A minibinder against cytidylate kinase

The surface our binder covers is built from helices and loops, with a hydrophobic patch set among acidic and basic side chains. It belongs to cytidylate kinase from Euryarchaeota.

Here is the target: MPKGCLVITVSGLAGSGTTTLCRNLAKHYGFKHIYAGLIFRQMAKEMGMTLEEFQKYVELHPEIDREIDRRQIEAAKECNVVIEGRLAGWMVKNADLKIWLDAPIMERAKRVAKREGISVEEAFVKIAEREKQNRKRYLNLYGIDIEDKSIYDLIINTAHWGPDGVFAIVKAAIDHLSPSGDAGEDEKEKEVG

And here is our 63-residue starting binder: MESLLAYLDEDDEITIDEIKAQKKKDKSGDMDDDFYDEAKSEAKKNGGTISLYDYLMFLREHQ

In silico complex, binder last:
Amino acid sequence: MPKGCLVITVSGLAGSGTTTLCRNLAKHYGFKHIYAGLIFRQMAKEMGMTLEEFQKYVELHPEIDREIDRRQIEAAKECNVVIEGRLAGWMVKNADLKIWLDAPIMERAKRVAKREGISVEEAFVKIAEREKQNRKRYLNLYGIDIEDKSIYDLIINTAHWGPDGVFAIVKAAIDHLSPSGDAGEDEKEKEVG
Amino acid sequence: MESLLAYLDEDDEITIDEIKAQKKKDKSGDMDDDFYDEAKSEAKKNGGTISLYDYLMFLREHQ
Repeated sequence: MPKGCLVITVSGLAGSGTTTLCRNLAKHYGFKHIYAGLIFRQMAKEMGMTLEEFQKYVELHPEIDREIDRRQIEAAKECNVVIEGRLAGWMVKNADLKIWLDAPIMERAKRVAKREGISVEEAFVKIAEREKQNRKRYLNLYGIDIEDKSIYDLIINTAHWGPDGVFAIVKAAIDHLSPSGDAGEDEKEKEVG
Repeated sequence: MESLLAYLDEDDEITIDEIKAQKKKDKSGDMDDDFYDEAKSEAKKNGGTISLYDYLMFLREHQ
């Protein structure tokens, strides 16, 4: 990793607030925000395809499924990126900080219910079933248990803080990183950061 | 393969302008105008966007 080069991953389940955090980090630090939809659009454009044509093409060409993984890994070689994705922490092995945003399923259900205009009970059932199926899918396809949090450097239960609070916590973590492992940095200058 | 769709976050959105751009590029004729009209109508209900995931899932239902 080049000195002064930061690579951050942010992961979490539906309704955990990962996109809001990543947008705030990108705005504050000037990070490039990498996410699956961006990669999907870039690949379709590179192939001269509509999103519809590209989706059909991917269904017929299973070798392309790994291209998202490859592009996440390639993006991690750039300086000052935040990579958003449920599997990003697993795929980007050399990230400087791996963040998981957590929230109890009921809190996530409330957020989903508000966004979709459905009851909290409906949202709870919907996300519980999808998360159960996705956990099986990630384990079967990749050998990754999404519930295994051992790879994350920072886990935040976002039920306790609003978006500004989550950002402030992550900012403090980033600003106090030791990119070279150098403990000789002057304490006065850290207080400005 | 559904692995690519499993990567998409529900917060990733496609706008009405982006949907119109897809329609203009659709030279194959595989998607009828009803698909694009329905996708735009759903985006209008949601303040001008829908999730990219929902758009692509809606596409699969029109195959």

Every structure and outcome here is computed, with no experimental confirmation. Each trial makes substitutions in the working design, meaning the best binder so far.

1. We begin with D to A at position 12. This loop aspartate rests on target Y35, hydrogen-bonds to the G37 backbone and pairs with R41. Relative to the starting design, the substitution weakens the predicted association. No reliable pose emerges, plausibly because alanine cannot replace the carboxylate's polar bonds.

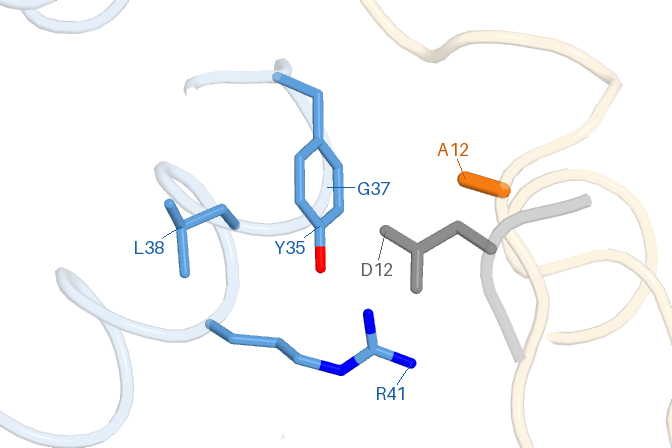
D to A at position 12, with the old side chain gray, the new one orange, and target Y35, G37 and R41 blue. The close-ups each come from a single predicted structure, whose polar contacts are dashed; some don't hold up in repeat predictions, and the text doesn't count them.

2. Next come E to S at position 18, D to L at 26, L to F at 52 and R to I at 60. Binder E18 and R60 pair with target R41 and E59, D26 sits near target E53, and L52 grazes target L51. The set is likely a setback. Its placement is uncertain; lost salt bridges may outweigh any relief from repulsion.

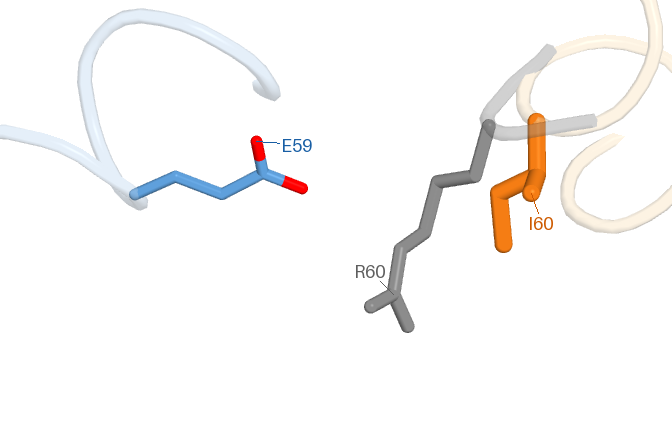
R to I at position 60, overlaid on the earlier pose beside target E59.

3. Now take D to P at position 12, Q to T at 22 and M to R at 31. The aspartate pairs with target R41, the glutamine bonds to the L51 backbone, and the methionine touches E52. We would expect this variant to bind more weakly than the working design. It finds no convincing pose, and losing the aspartate again could be enough to explain that.

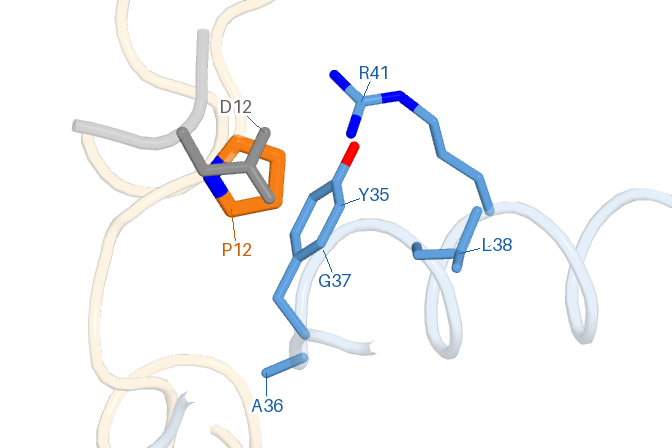
D to P at position 12, superimposed on the earlier pose near target Y35 and R41.

4. Consider Y to K at position 7, in the first helix, where tyrosine leans on target L87. After this substitution, the predicted affinity is higher. Lysine forms a salt bridge with target D69, bonds to the D65 backbone and lies against Y138. A flexible, positive side chain apparently suits this acidic corner, and K7 joins the working design.

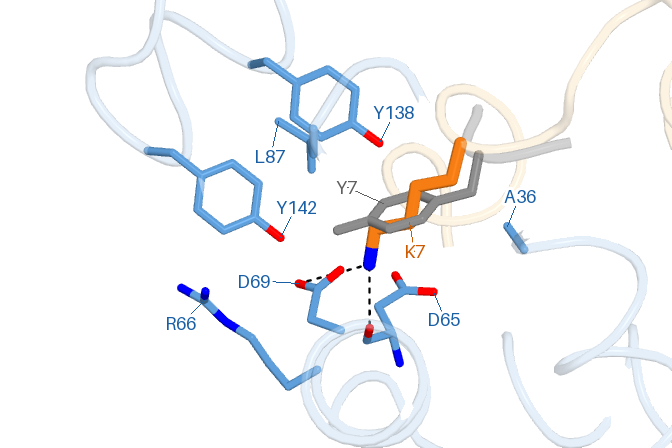
Y to K at position 7, among target D65, D69, L87 and Y138.

5. This trial combines D to L at position 9, Q to L at 22 and Y to W at 53. The aspartate hydrogen-bonds to target T18 and T19, the glutamine bonds to L51, and the tyrosine meets R130. Predicted binding: sharply reduced. The binder cannot be placed with confidence, perhaps because leucine side chains offer no hydrogen bonds.

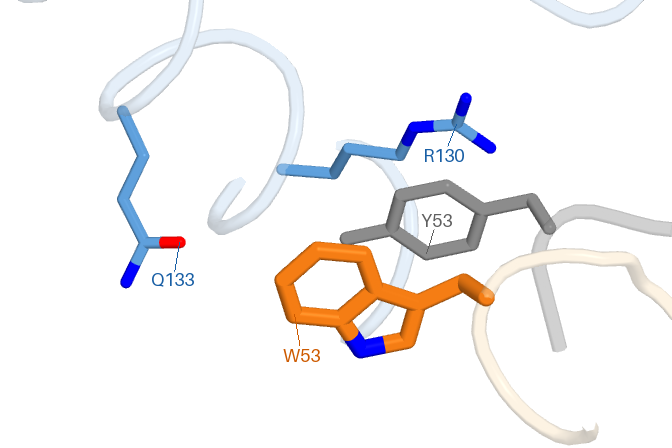
Y to W at position 53, overlaid on the earlier pose by target R130 and Q133.

6. We turn to L to E at position 4, where leucine nestles against target F40, V58 and I68. Relative to the working design, the modelled association weakens. Of those partners, glutamate keeps only V58, suggesting that a charge fits this hydrophobic patch poorly.

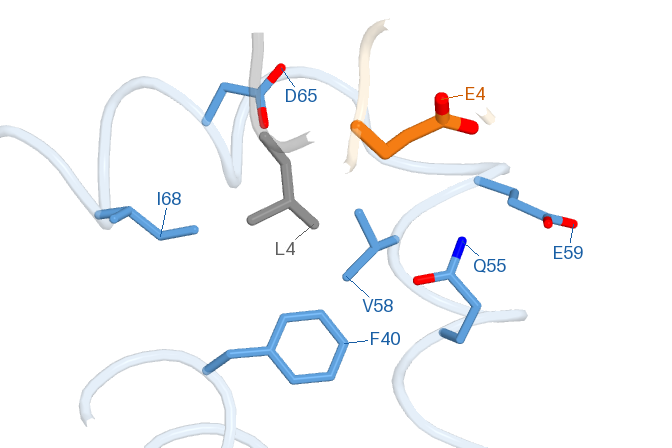
L to E at position 4, with target F40, V58 and I68.

7. Here we have A to V at position 6, D to A at 9, Y to F at 53 and D to P at 54. In order, the old residues touch target Y138, T19, R130 and K126. The combination is likely a major setback. No dependable pose results. Proline may disrupt the binder's last helix, though we cannot separate the effects.

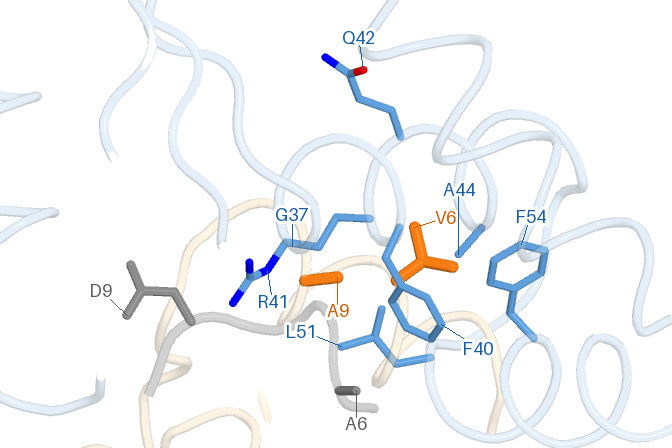
A to V at position 6 and D to A at 9, laid over the earlier pose with target F40 and R41.

8. Next are E to R at position 2, L to Y at 5, D to G at 9 and L to V at 59. The originals contact target R137, R130, T19 and Q55, respectively. We would expect much weaker binding than the working design's. The arrangement is unresolved, but arginine might repel target R137, and glycine might loosen the binder's loop.

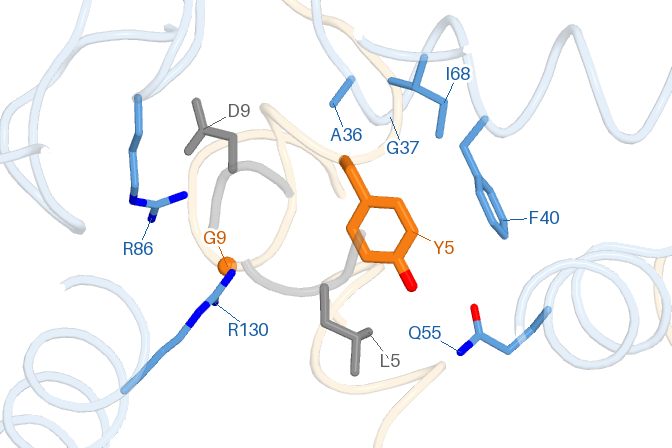
L to Y at position 5 and D to G at 9, superimposed on the earlier pose with target F40, R86 and R130.

9. Now come L to I at position 8, E to Y at 10 and Y to H at 53. The leucine touches target A36, the glutamate pairs with R86 and R130, and the tyrosine rests on R130. Afterward, the computed affinity is lower. Binder I8 and H53 only skim the surface, while Y10 keeps its packing without the salt bridges. Looser fit and lost charge may both contribute.

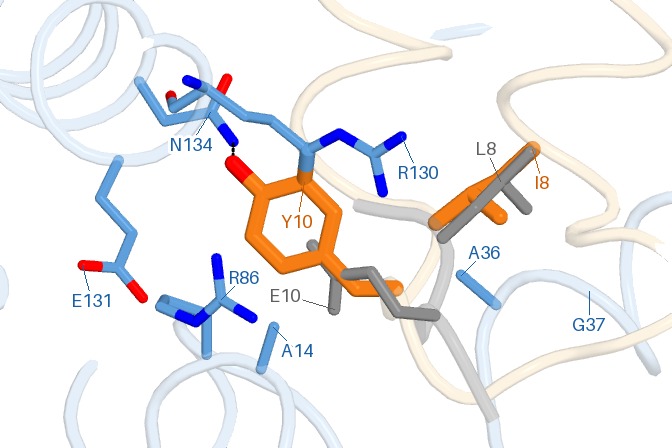
L to I at position 8 and E to Y at 10, near target A36, R86 and R130.

10. Take L to R at position 8, E to T at 10, D to E at 12 and D to N at 54. The leucine sits on target A36, and the acids pair with R130, R41 and K126, respectively. Modelled binding: greatly reduced. There is no trustworthy pose; a shift toward positive charge probably suits these basic partners badly.

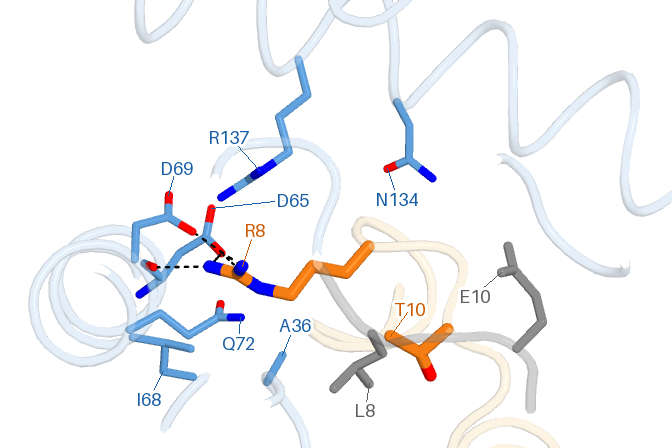
L to R at position 8 and E to T at 10, with target A36, D69 and R137.

11. We move to E to D at position 10, E to L at 13 and Y to R at 53. Binder E10 pairs with target R86 and R130, E13's backbone bonds to target R41, and Y53 touches target R130. Together, the substitutions strengthen the predicted association. D10 still pairs with target R130, L13 preserves the backbone bond, and R53 lies against target R130 despite their like charges. These contacts do not explain the gain, but all three substitutions carry forward.

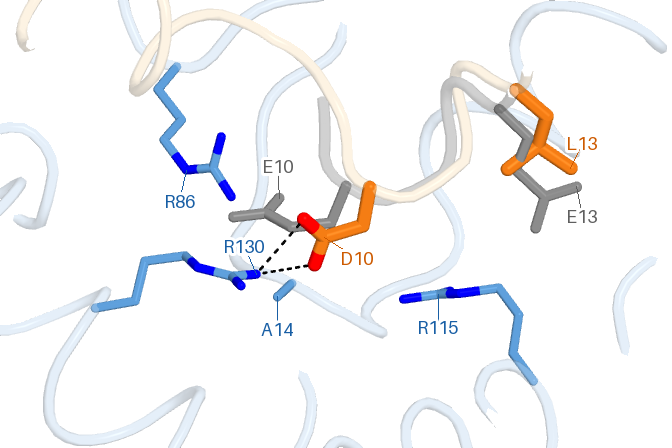
E to D at position 10 and E to L at 13, with target A14, R86, R115 and R130.

12. This trial brings E to D at position 2, K to R at 24, D to N at 26 and L to F at 59. The glutamate touches target R137, the lysine has no steady partner, the aspartate brushes T50, and the leucine meets E52 and Q55. The set is likely an improvement. Binder F59 rests on target E52, while the other new residues make little or no contact, so the cause is unclear. The working design takes all four.

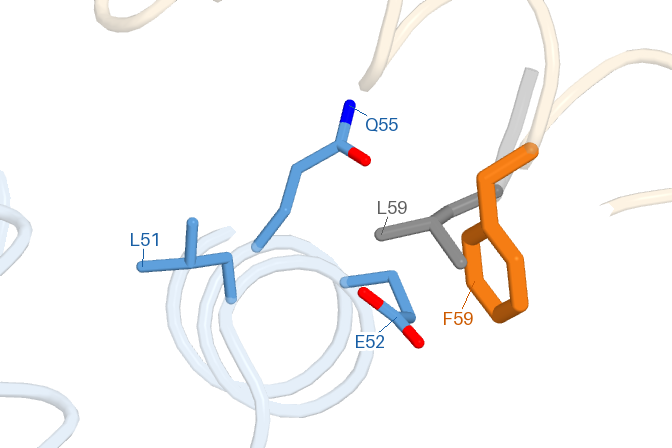
L to F at position 59, beside target L51, E52 and Q55.

13. Consider L to F at position 8 with M to A at 31. The leucine touches target A36, and the methionine now lacks a lasting contact. We would expect this variant to bind more tightly than the working design. Phenylalanine spreads across target A36, G37 and F40, and its backbone bonds to R86; alanine just grazes E52. Fuller packing is a plausible reason, although neither substitution is tested alone. Both stay.

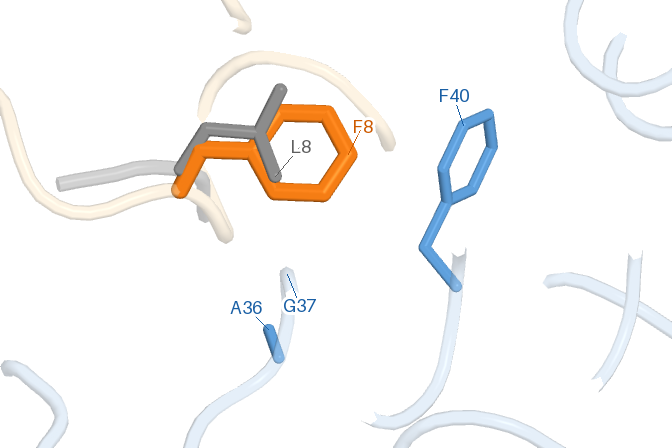
L to F at position 8, with target A36, G37 and F40.

14. In the last helix, we have R to W at position 53, D to Y at 54, L to E at 56 and F to N at 59. The old residues meet target R130, K126, F40 and E52, respectively. After these substitutions, the predicted affinity is far lower. No clear pose appears, possibly because a salt bridge is removed and polar groups replace hydrophobic packing.

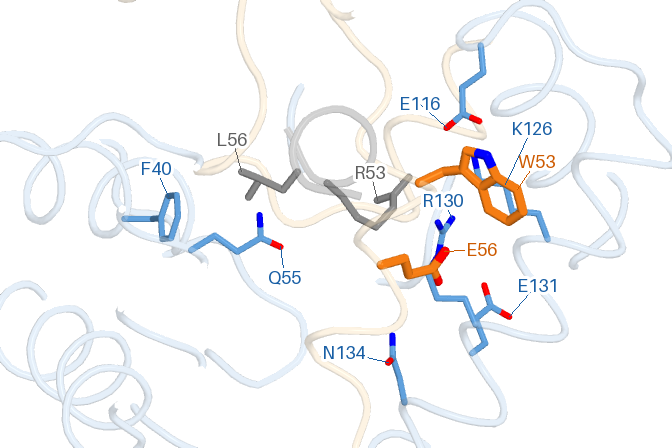
R to W at position 53 and L to E at 56, overlaid on the earlier pose with target F40, Q55 and R130.

15. Now take S to I at position 3, L to F at 4, Y to V at 36 and D to E at 54. The serine and tyrosine hydrogen-bond to target D65 and E52, the leucine touches F40, and the aspartate pairs with K126. Computed binding: much reduced. Binder F4 still reaches the hydrophobic patch and E54 keeps the salt bridge, but I3 shifts to target R137 and V36 loses contact. The missing hydrogen bonds may contribute.

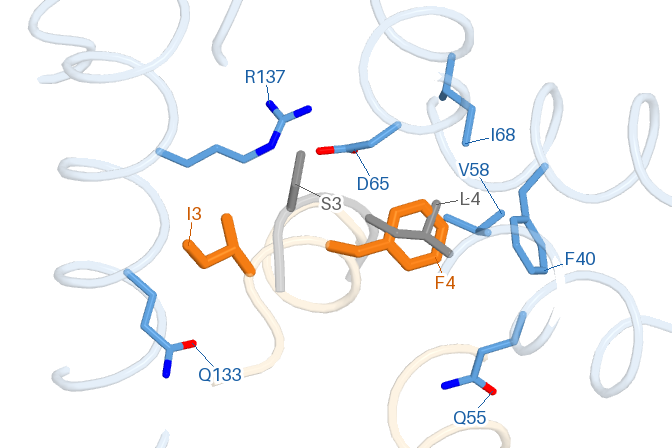
S to I at position 3 and L to F at 4, among target F40, V58, D65 and R137.

The best design is the one from trial 13, which also carries the substitutions of trials 4, 11 and 12. It is predicted to bind far better than the start, with a confidently modelled interface.

Its sequence is: MDSLLAKFDDDDLITIDEIKAQKRKNKSGDADDDFYDEAKSEAKKNGGTISLRDYLMFFREHQ

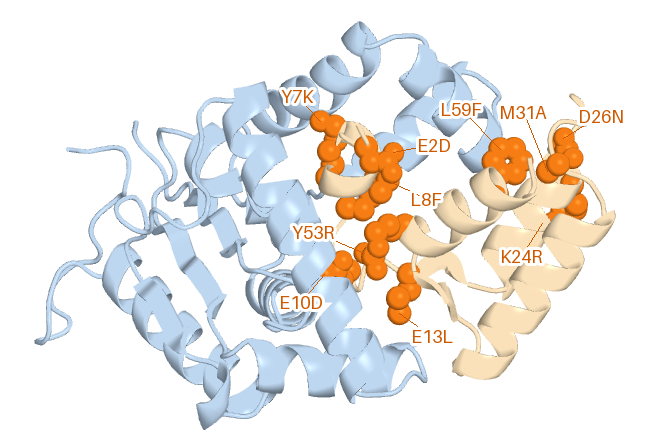
The final complex, with the target pale blue, the binder pale orange, and side chains that differ from the start as orange spheres.

So what does this target want? The predictions favor lysine at binder position 7, facing target D65 and D69, the only gain traced to a single substitution. Around target F40, they favor hydrophobic side chains: leucine at binder positions 4 and 56, and probably phenylalanine at 8. They also favor aspartate at 12 for target R41 and, on evidence from combined substitutions, an acid at 10 for target R130, aspartate at 9 and 54, and a hydrogen-bonding glutamine at 22. They discourage putting charge into the hydrophobic patch, stripping acids from the binder's loop at positions 9 to 12, and trading hydrogen-bonding side chains for purely greasy ones.